Our target was the DNA-(apurinic or apyrimidinic site) lyase from Maricaulis.

Target sequence: MIGLGPEPNSNAFSAAYLDEALAGRKTPIKSALLDQRIVAGLGNIYVCEALYRAGISPRRQAASIPGKRSARLAPEVRAVIDEAIASGGSTLKDFAAADGALGYFQHRFRAYGREGEPCLNPGCDSRIQRIVQSARSTFFCPTCQR

Starting binder: MDIEKLEDALDEYIYVLKEQRRANGSSERLNRLINQAMWLLATAGTGVYSREEIQERYDALDPEARRYLDEALQ

This is the structural model for those sequences.
């Protein structure tokens, strides 16, 4: 199988698509979203951010996502990518603006890179945790992401 | 350039740098290295930039970051 999945900001990417693509998959949802054959061009930062926003545990099996969870997840995946593109941080000017700034890009993320920092959801007393899944960092709130 | 391999290397590099900051304290240089690596990873992770555009940004990284990542990408 060599086909790429849809890009996360394309019309082909939807909750209905995820329902079909994730059915029966026993791997963690975190790993499934990083698989280019399921979603093309979705990097680790944005998988972490989308799962955080959708309240979905990165450990949860992909097969458990179809239904209500995919209905929450698909819009959040699109949103994190659309927001990243709208931010436009790809010029040498933007590169220089990041130079020397303490924690500049950490202020733009709610989960990624925030291990040990408070969860930003109102009323949550938990801190963001880091684990390793398939040799990549996963950042999540153990209380808010189920 | 293999973008998936670059993303793997950047994720590891950022973790290493943040562990150094946690252990040894913050500095302007360390923060710059972290911010540039995060920026490139965030840019690459959108999937909308060509390999050439990503390469240009890679070439603009601090030489220390380039040395580390060049080894990881071999």
């Amino acid at each position: 199988m060599i086909g790429l999945g849809p890009e996360p900001n394309s019309n082909a990417f939807s909750a209905a698509y995820l329902d079909e693509a994730l059915a029966g998959r026993k791997t963690p949802i975190k790993s499934a979203l990083l698989d280019q054959r399921i979603v093309a061009g979705l990097g680790n930062i944005y998988v972490c951010e989308a799962l955080y926003r959708a309240g979905i545990s990165p450990r949860r099996q992909a097969a458990s996502i179809p239904g209500k969870r995919s209905a929450r997840l698909a819009p959040e995946v699109r949103a994190v990518i659309d927001e990243a593109i709208a931010s436009g941080g790809s010029t040498l000017k933007d590169f220089a603006a990041a130079d020397g700034a303490l924690g500049y890009f950490q202020h733009r993320f709610r989960a990624y890179g925030r291990e040990g920092e408070p969860c930003l959801n109102p009323g949550c007393d938990s801190r963001i945790q880091r684990i390793v899944q398939s040799a990549r960092s996963t950042f999540f709130c153990p209380t808010c992401q189920r | 350039m293999d973008i998936e391999k670059l993303e793997d290397a950047l994720d590891e590099y950022i973790y290493v740098l943040k562990e150094q900051r946690r252990a040894n304290g913050s500095s302007e240089r360390l923060n710059r290295l972290i911010n540039q690596a995060m920026w490139l990873l965030a840019t690459a992770g959108t999937g909308v930039y060509s390999r050439e555009e990503i390469q240009e940004r890679y070439d603009a990284l601090d030489p220390e970051a380039r040395r580390y990542l060049d080894e990881a990408l071999q």

Every structure here was predicted, and every binding outcome was computed from those structures rather than measured.

The first mutant was L41->Y, in the binder's second helix, where leucine rested against the target's I45 and Y112. On the matter of this mutation, predicted binding suffered badly. No reliable pose emerged, so I can only suggest that the larger ring was hard to accommodate in this setting.

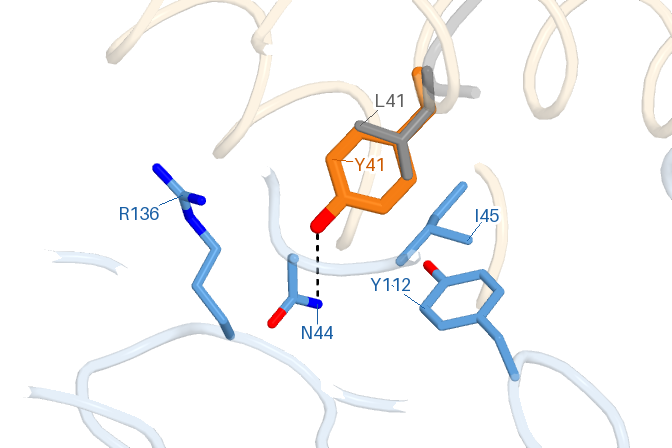
L41->Y with target N44, I45, Y112 and R136, showing the old side chain in gray, the new in orange and target residues in blue. Throughout, dashed lines are the polar contacts of just the one model drawn; the text follows the consensus of the predictions, so the two can differ.

The next mutant combined E7->P, D11->T, Q36->D and V48->L. In the first helix, E7 grazed target G43, N44 and R136, while D11 hydrogen-bonded to target Y112 and S137. Q36 lay against target F95, and V48 against I85. With these installed, the binder was predicted to be far inferior, and its placement became uncertain. Proline can disrupt a helix, but no single mutation could be blamed.

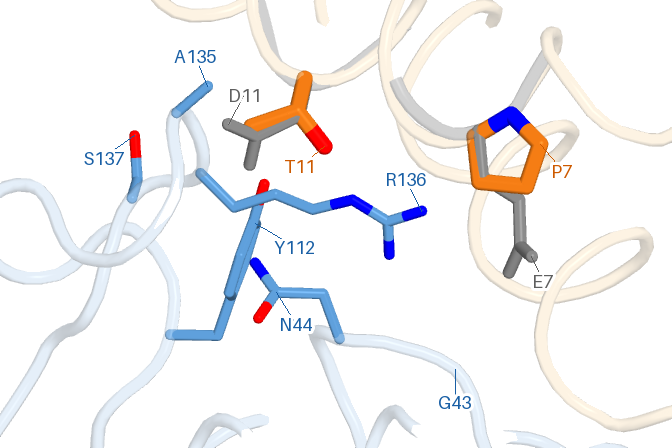
D11->T and E7->P, overlaid on the earlier pose, near target N44, Y112, R136 and S137.

D11->H changed only that aspartate, whose bonds reached target Y112 and both the side chain and backbone of S137. The verdict was sharply reduced predicted binding, with no dependable pose. Histidine probably could not reproduce the bonding of a compact carboxylate.

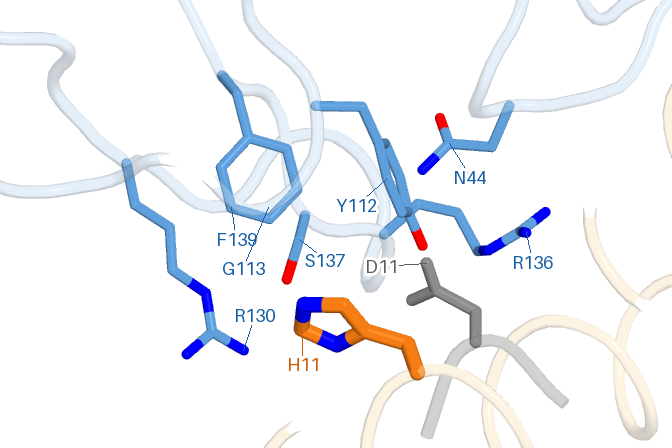
D11->H with target N44, Y112, R136 and S137.

Y15->F removed the hydroxyl from a first-helix ring lying against target R130. Here, predicted binding suffered. Phenylalanine still touched R130, so the contacts did not explain the loss, though a polar group may be useful there.

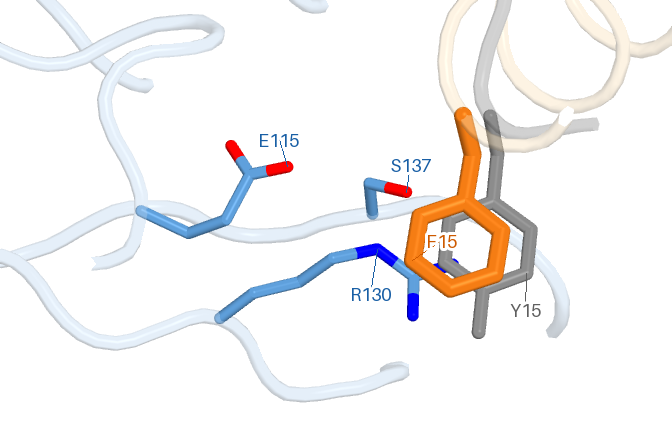
Y15->F with target E115, R130 and S137.

D11->L put a hydrocarbon in place of the aspartate bonded to target Y112 and S137. With leucine installed, the modelled binder proved much inferior and found no convincing pose. Leucine's side chain cannot hydrogen-bond, which likely left those polar partners unsatisfied.

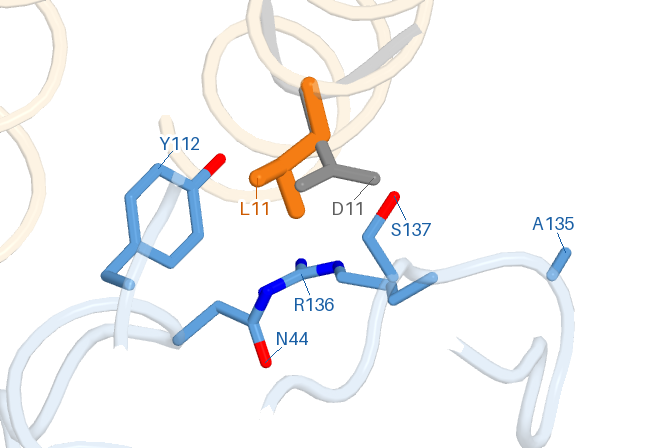
D11->L, overlaid on the earlier pose, near target N44, Y112, R136 and S137.

Then came D11->S, E28->Q, L41->F and T43->A together. D11 held its bonds to target Y112 and S137, and L41 met target I45 and Y112. E28 had no lasting partner, and T43 only brushed target S90. The verdict was greatly reduced predicted binding, without a trustworthy pose. I would suspect binder positions 11 and 41, although this mutant could not separate the causes.

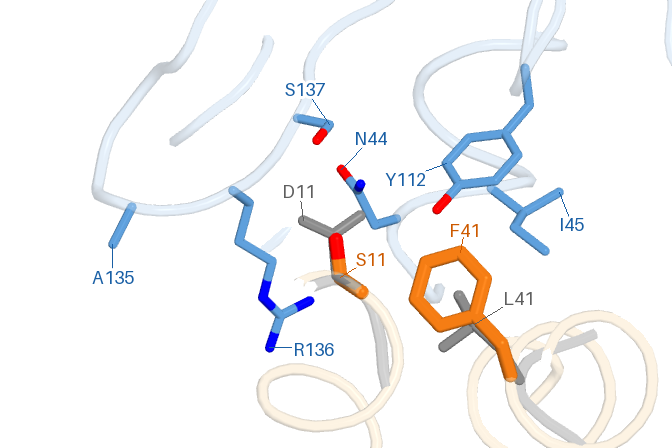
D11->S and L41->F, overlaid on the earlier pose, near target I45, Y112 and S137.

D8->F replaced a first-helix aspartate that formed a salt bridge with target R136. For this mutation, predicted binding improved, and the mutant became the working design. The ring lay against target A135 and R136, while binder D11 lost some of its contact with S137. Covering the alanine and the arginine with a flat, nonpolar surface was apparently worth more than the charge pair.

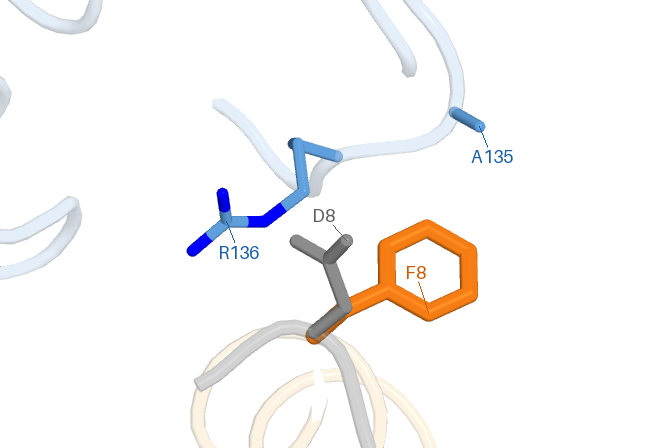
D8->F with target A135 and R136.

On this background came L41->Y again, with the leucine still nestled against target I45 and Y112. With tyrosine installed, the binder was predicted to be far inferior, and no clear pose formed. Evidently F8 had not helped the site accept the ring.

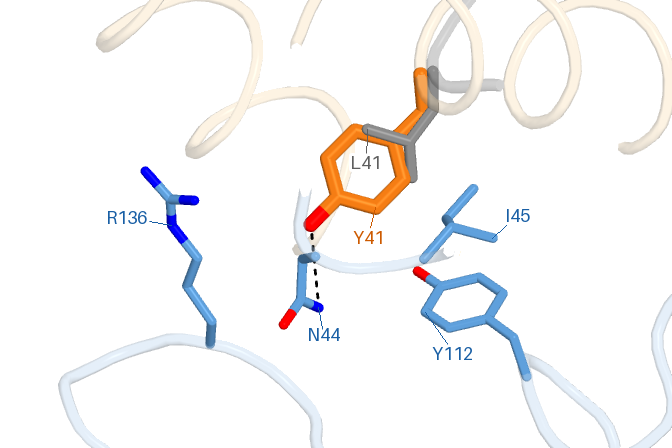
L41->Y with target N44, I45, Y112 and R136.

A42->L enlarged a second-helix alanine that touched target F105 and hydrogen-bonded through its backbone to target Y46. The verdict was much weaker predicted binding. Leucine kept that bond and reached target I45, Y46 and F109, and binder G47 gained a backbone bond to target G41. However, binder K18 lost its bond to target G113, and L41 left target Y112. The bulk seems to have pushed the binder out of position.

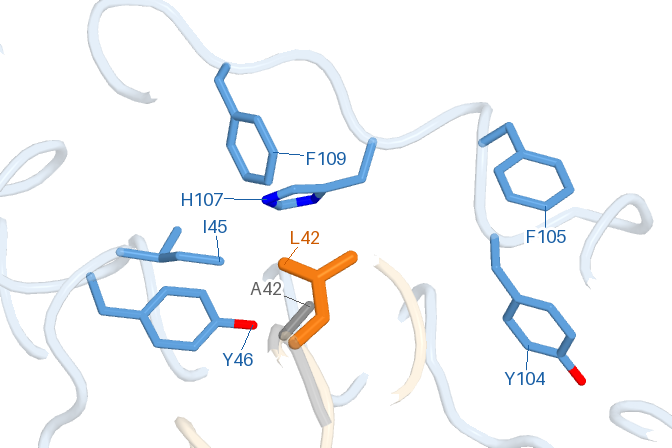
A42->L with target I45, Y46, F105 and F109.

Another mutant joined Y15->D, K18->H, Q36->Y and T46->Y. Y15 had leaned on target R130, K18 had bonded to the backbone of G113, Q36 had touched F95, and T46 had met target Y46 and A84. As for this set, predicted binding suffered heavily. D15 bonded to target S137, H18 merely touched G113, and Y36 met L92 and F95. The binder's new Y46 reached target P8, G41, I81 and I85 and bonded to N9. Perhaps these contacts could not replace the old ones, but the causes were entangled.

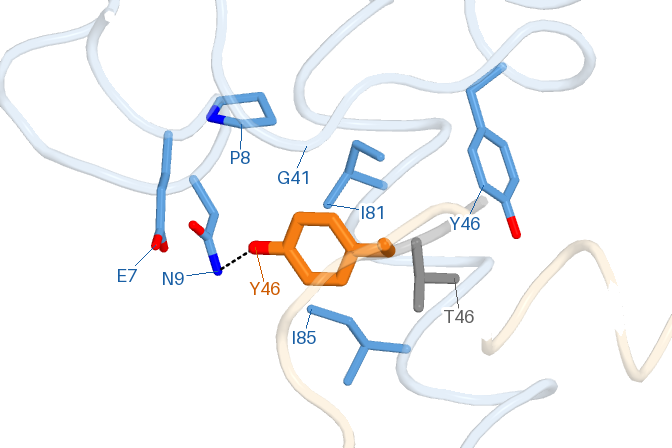
T46->Y with target P8, N9, G41, Y46, I81 and I85.

W39->Y shrank a second-helix aromatic that sat against target F95 and F105. With it installed, the binder was predicted to be about equivalent, and the working design kept tryptophan. Tyrosine retained F105 and traded F95 for L92, K93 and A96, suggesting that this patch could take either ring.

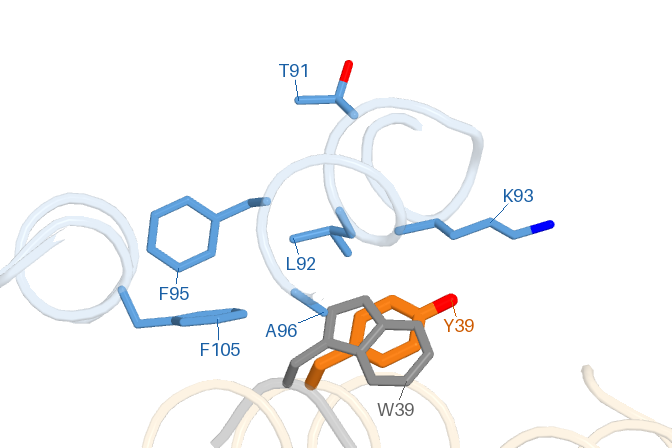
W39->Y with target L92, K93, F95, A96 and F105.

L41->W brought the largest side chain to the leucine's place beside target I45 and Y112. The verdict was severely reduced predicted binding, and the pose was unresolved. The indole was plausibly too large for the available space.

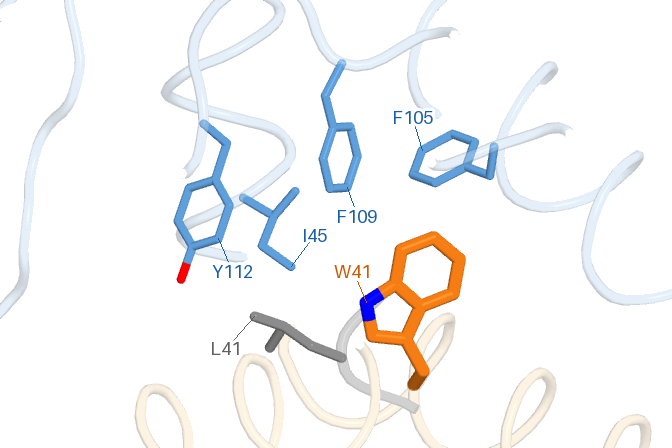
L41->W with target I45, F105, F109 and Y112.

A42->V added a branch to the alanine that touched target F105 and bonded by its backbone to target Y46. On this mutation, predicted binding suffered, though less than with leucine. Valine kept the bond and met F109 in place of F105, and binder G47 again bonded to target G41. The penalty grew with size, which pointed to a tight space.

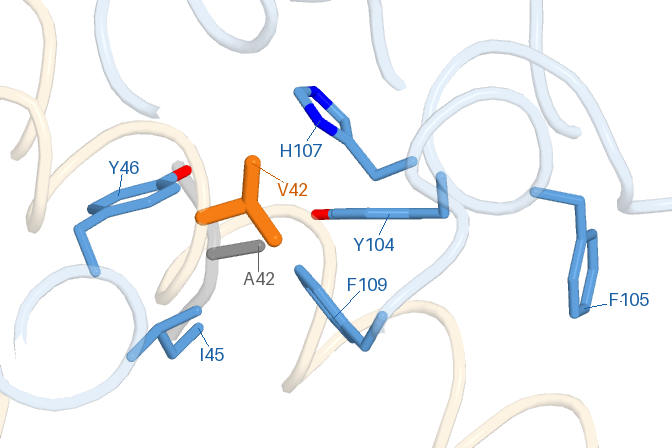
A42->V with target I45, Y46, F105 and F109.

Next were E7->P, Q36->E, V48->R and Y49->W. E7 skimmed target G43, N44 and R136, and Q36 touched F95. In the loop after the second helix, V48 met target I85 and Y49 bonded to the backbone of G88. With these installed, the modelled binder proved inferior. P7 scarcely reached R136, E36 moved to L92, and R48 kept I85 while pairing with the target's own E7. W49 had no steady partner, and binder A42 lost its bond to target Y46. Those lost bonds may have outweighed the new salt bridge, but no mutation was isolated.

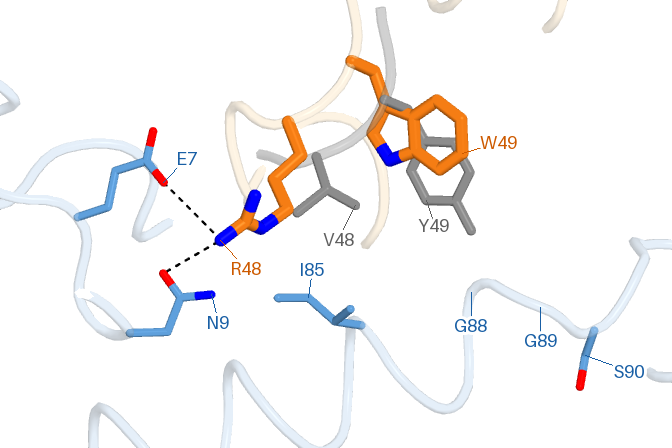
V48->R and Y49->W with target E7, I85 and G88.

D11->Q altered an aspartate that now hydrogen-bonded to target N44 and Y112 and formed a salt bridge with R136. The verdict was drastically reduced predicted binding, with no credible pose. Glutamine is polar but longer and neutral, so the site probably needed aspartate's reach, its charge, or both.

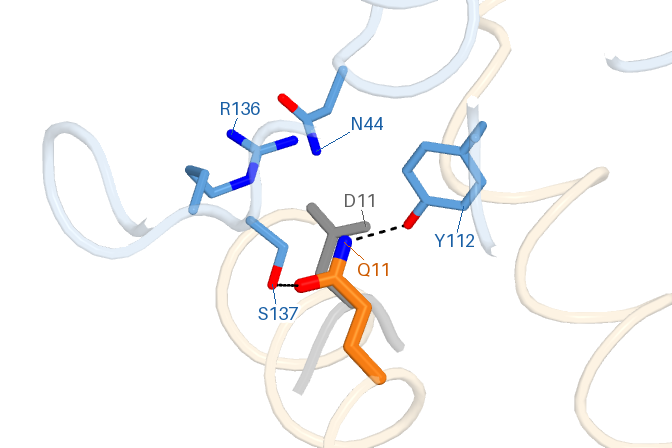
D11->Q with target N44, Y112, R136 and S137.

The following mutant carried Y15->H, W39->Y, L41->Y and T46->L. On the target, Y15 had contacted R130, W39 had met F95 and F105, L41 had met I45 and Y112, and T46 had touched Y46 and A84. For this combination, predicted binding improved, and all four mutations entered the working design. Each new residue kept those partners. In addition, H15 hydrogen-bonded to target R130, Y41 bonded to target N44, and binder D11 regained its hold on S137. Y41 alone had twice been heavily penalized, and Y39 alone had been neutral. The accompanying changes may have let Y41 settle in, but no one mutation earned the credit.

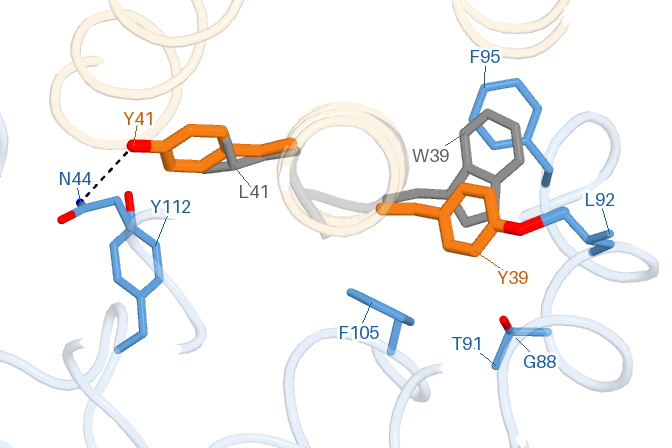
W39->Y and L41->Y with target N44, F95, F105 and Y112.

G45->A added a methyl in the second helix, where glycine made a backbone-to-backbone bond with target G43. With alanine installed, the binder was predicted to be inferior. The bond survived, the methyl touched target G43 and Y46, and binder E4 paired with target R136. But binder K18 lost contact with target G113, and R21 lost its bond to target Q106. Even a methyl may have tilted the binder at so close an approach.

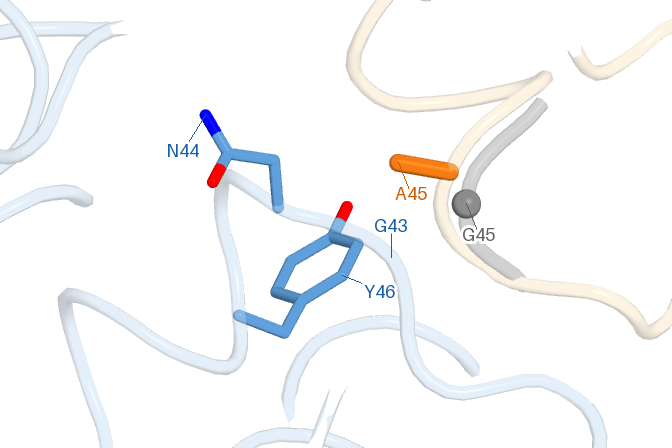
G45->A with target G43, N44 and Y46.

R57->I changed a third-helix arginine that lay against target F95. The verdict was improved predicted binding, and the mutation was kept. Isoleucine touched both L92 and F95, while binder E7 gained a salt bridge with target R136. A branched hydrocarbon likely suited this greasy patch better than a charged group.

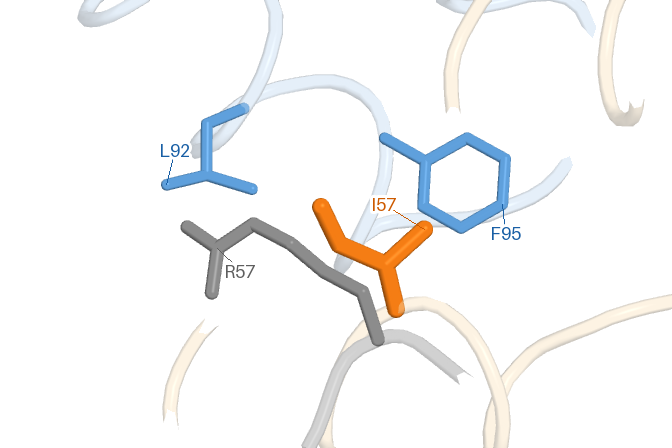
R57->I with target L92 and F95.

That mutant was the best overall, carrying D8->F, Y15->H, W39->Y, L41->Y, T46->L and R57->I. Its modelled interface was confident, and it was predicted to bind far better than the starting design.

Final binder: MDIEKLEFALDEYIHVLKEQRRANGSSERLNRLINQAMYLYATAGLGVYSREEIQEIYDALDPEARRYLDEALQ

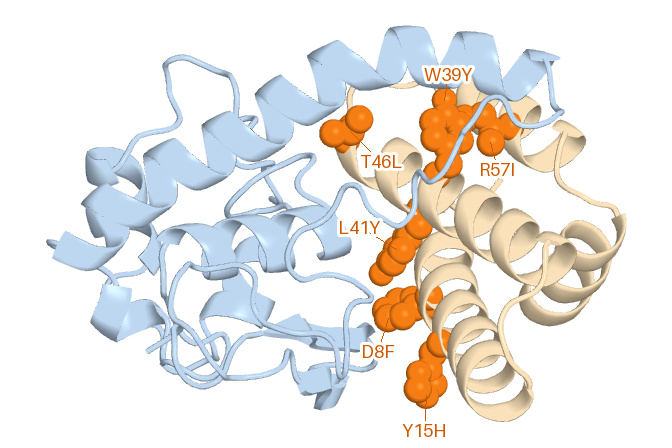
The final complex, with the target in pale blue, the binder in pale orange and side chains that differ from the start as orange spheres.

So what did this target want? Above all, the predictions favored aspartate at binder position 11, among target N44, Y112, R136 and S137, since every replacement tried lost the pose. They favored phenylalanine at 8 against target A135 and R136, and a ring with a polar group at 15 beside R130. On the hydrophobic patch around target L92, F95 and F105, they favored isoleucine at 57 and accepted tyrosine or tryptophan at 39.

The second helix did best with alanine at 42 and glycine at 45, where it approached target G43 and Y46 closely. Leucine served at 41, and tyrosine was favored there only in the company of H15, Y39 and L46. The predictions argued against replacing D11, enlarging 42 or 45, and putting a large ring at 41 on its own, even where extra bulk offered new contacts.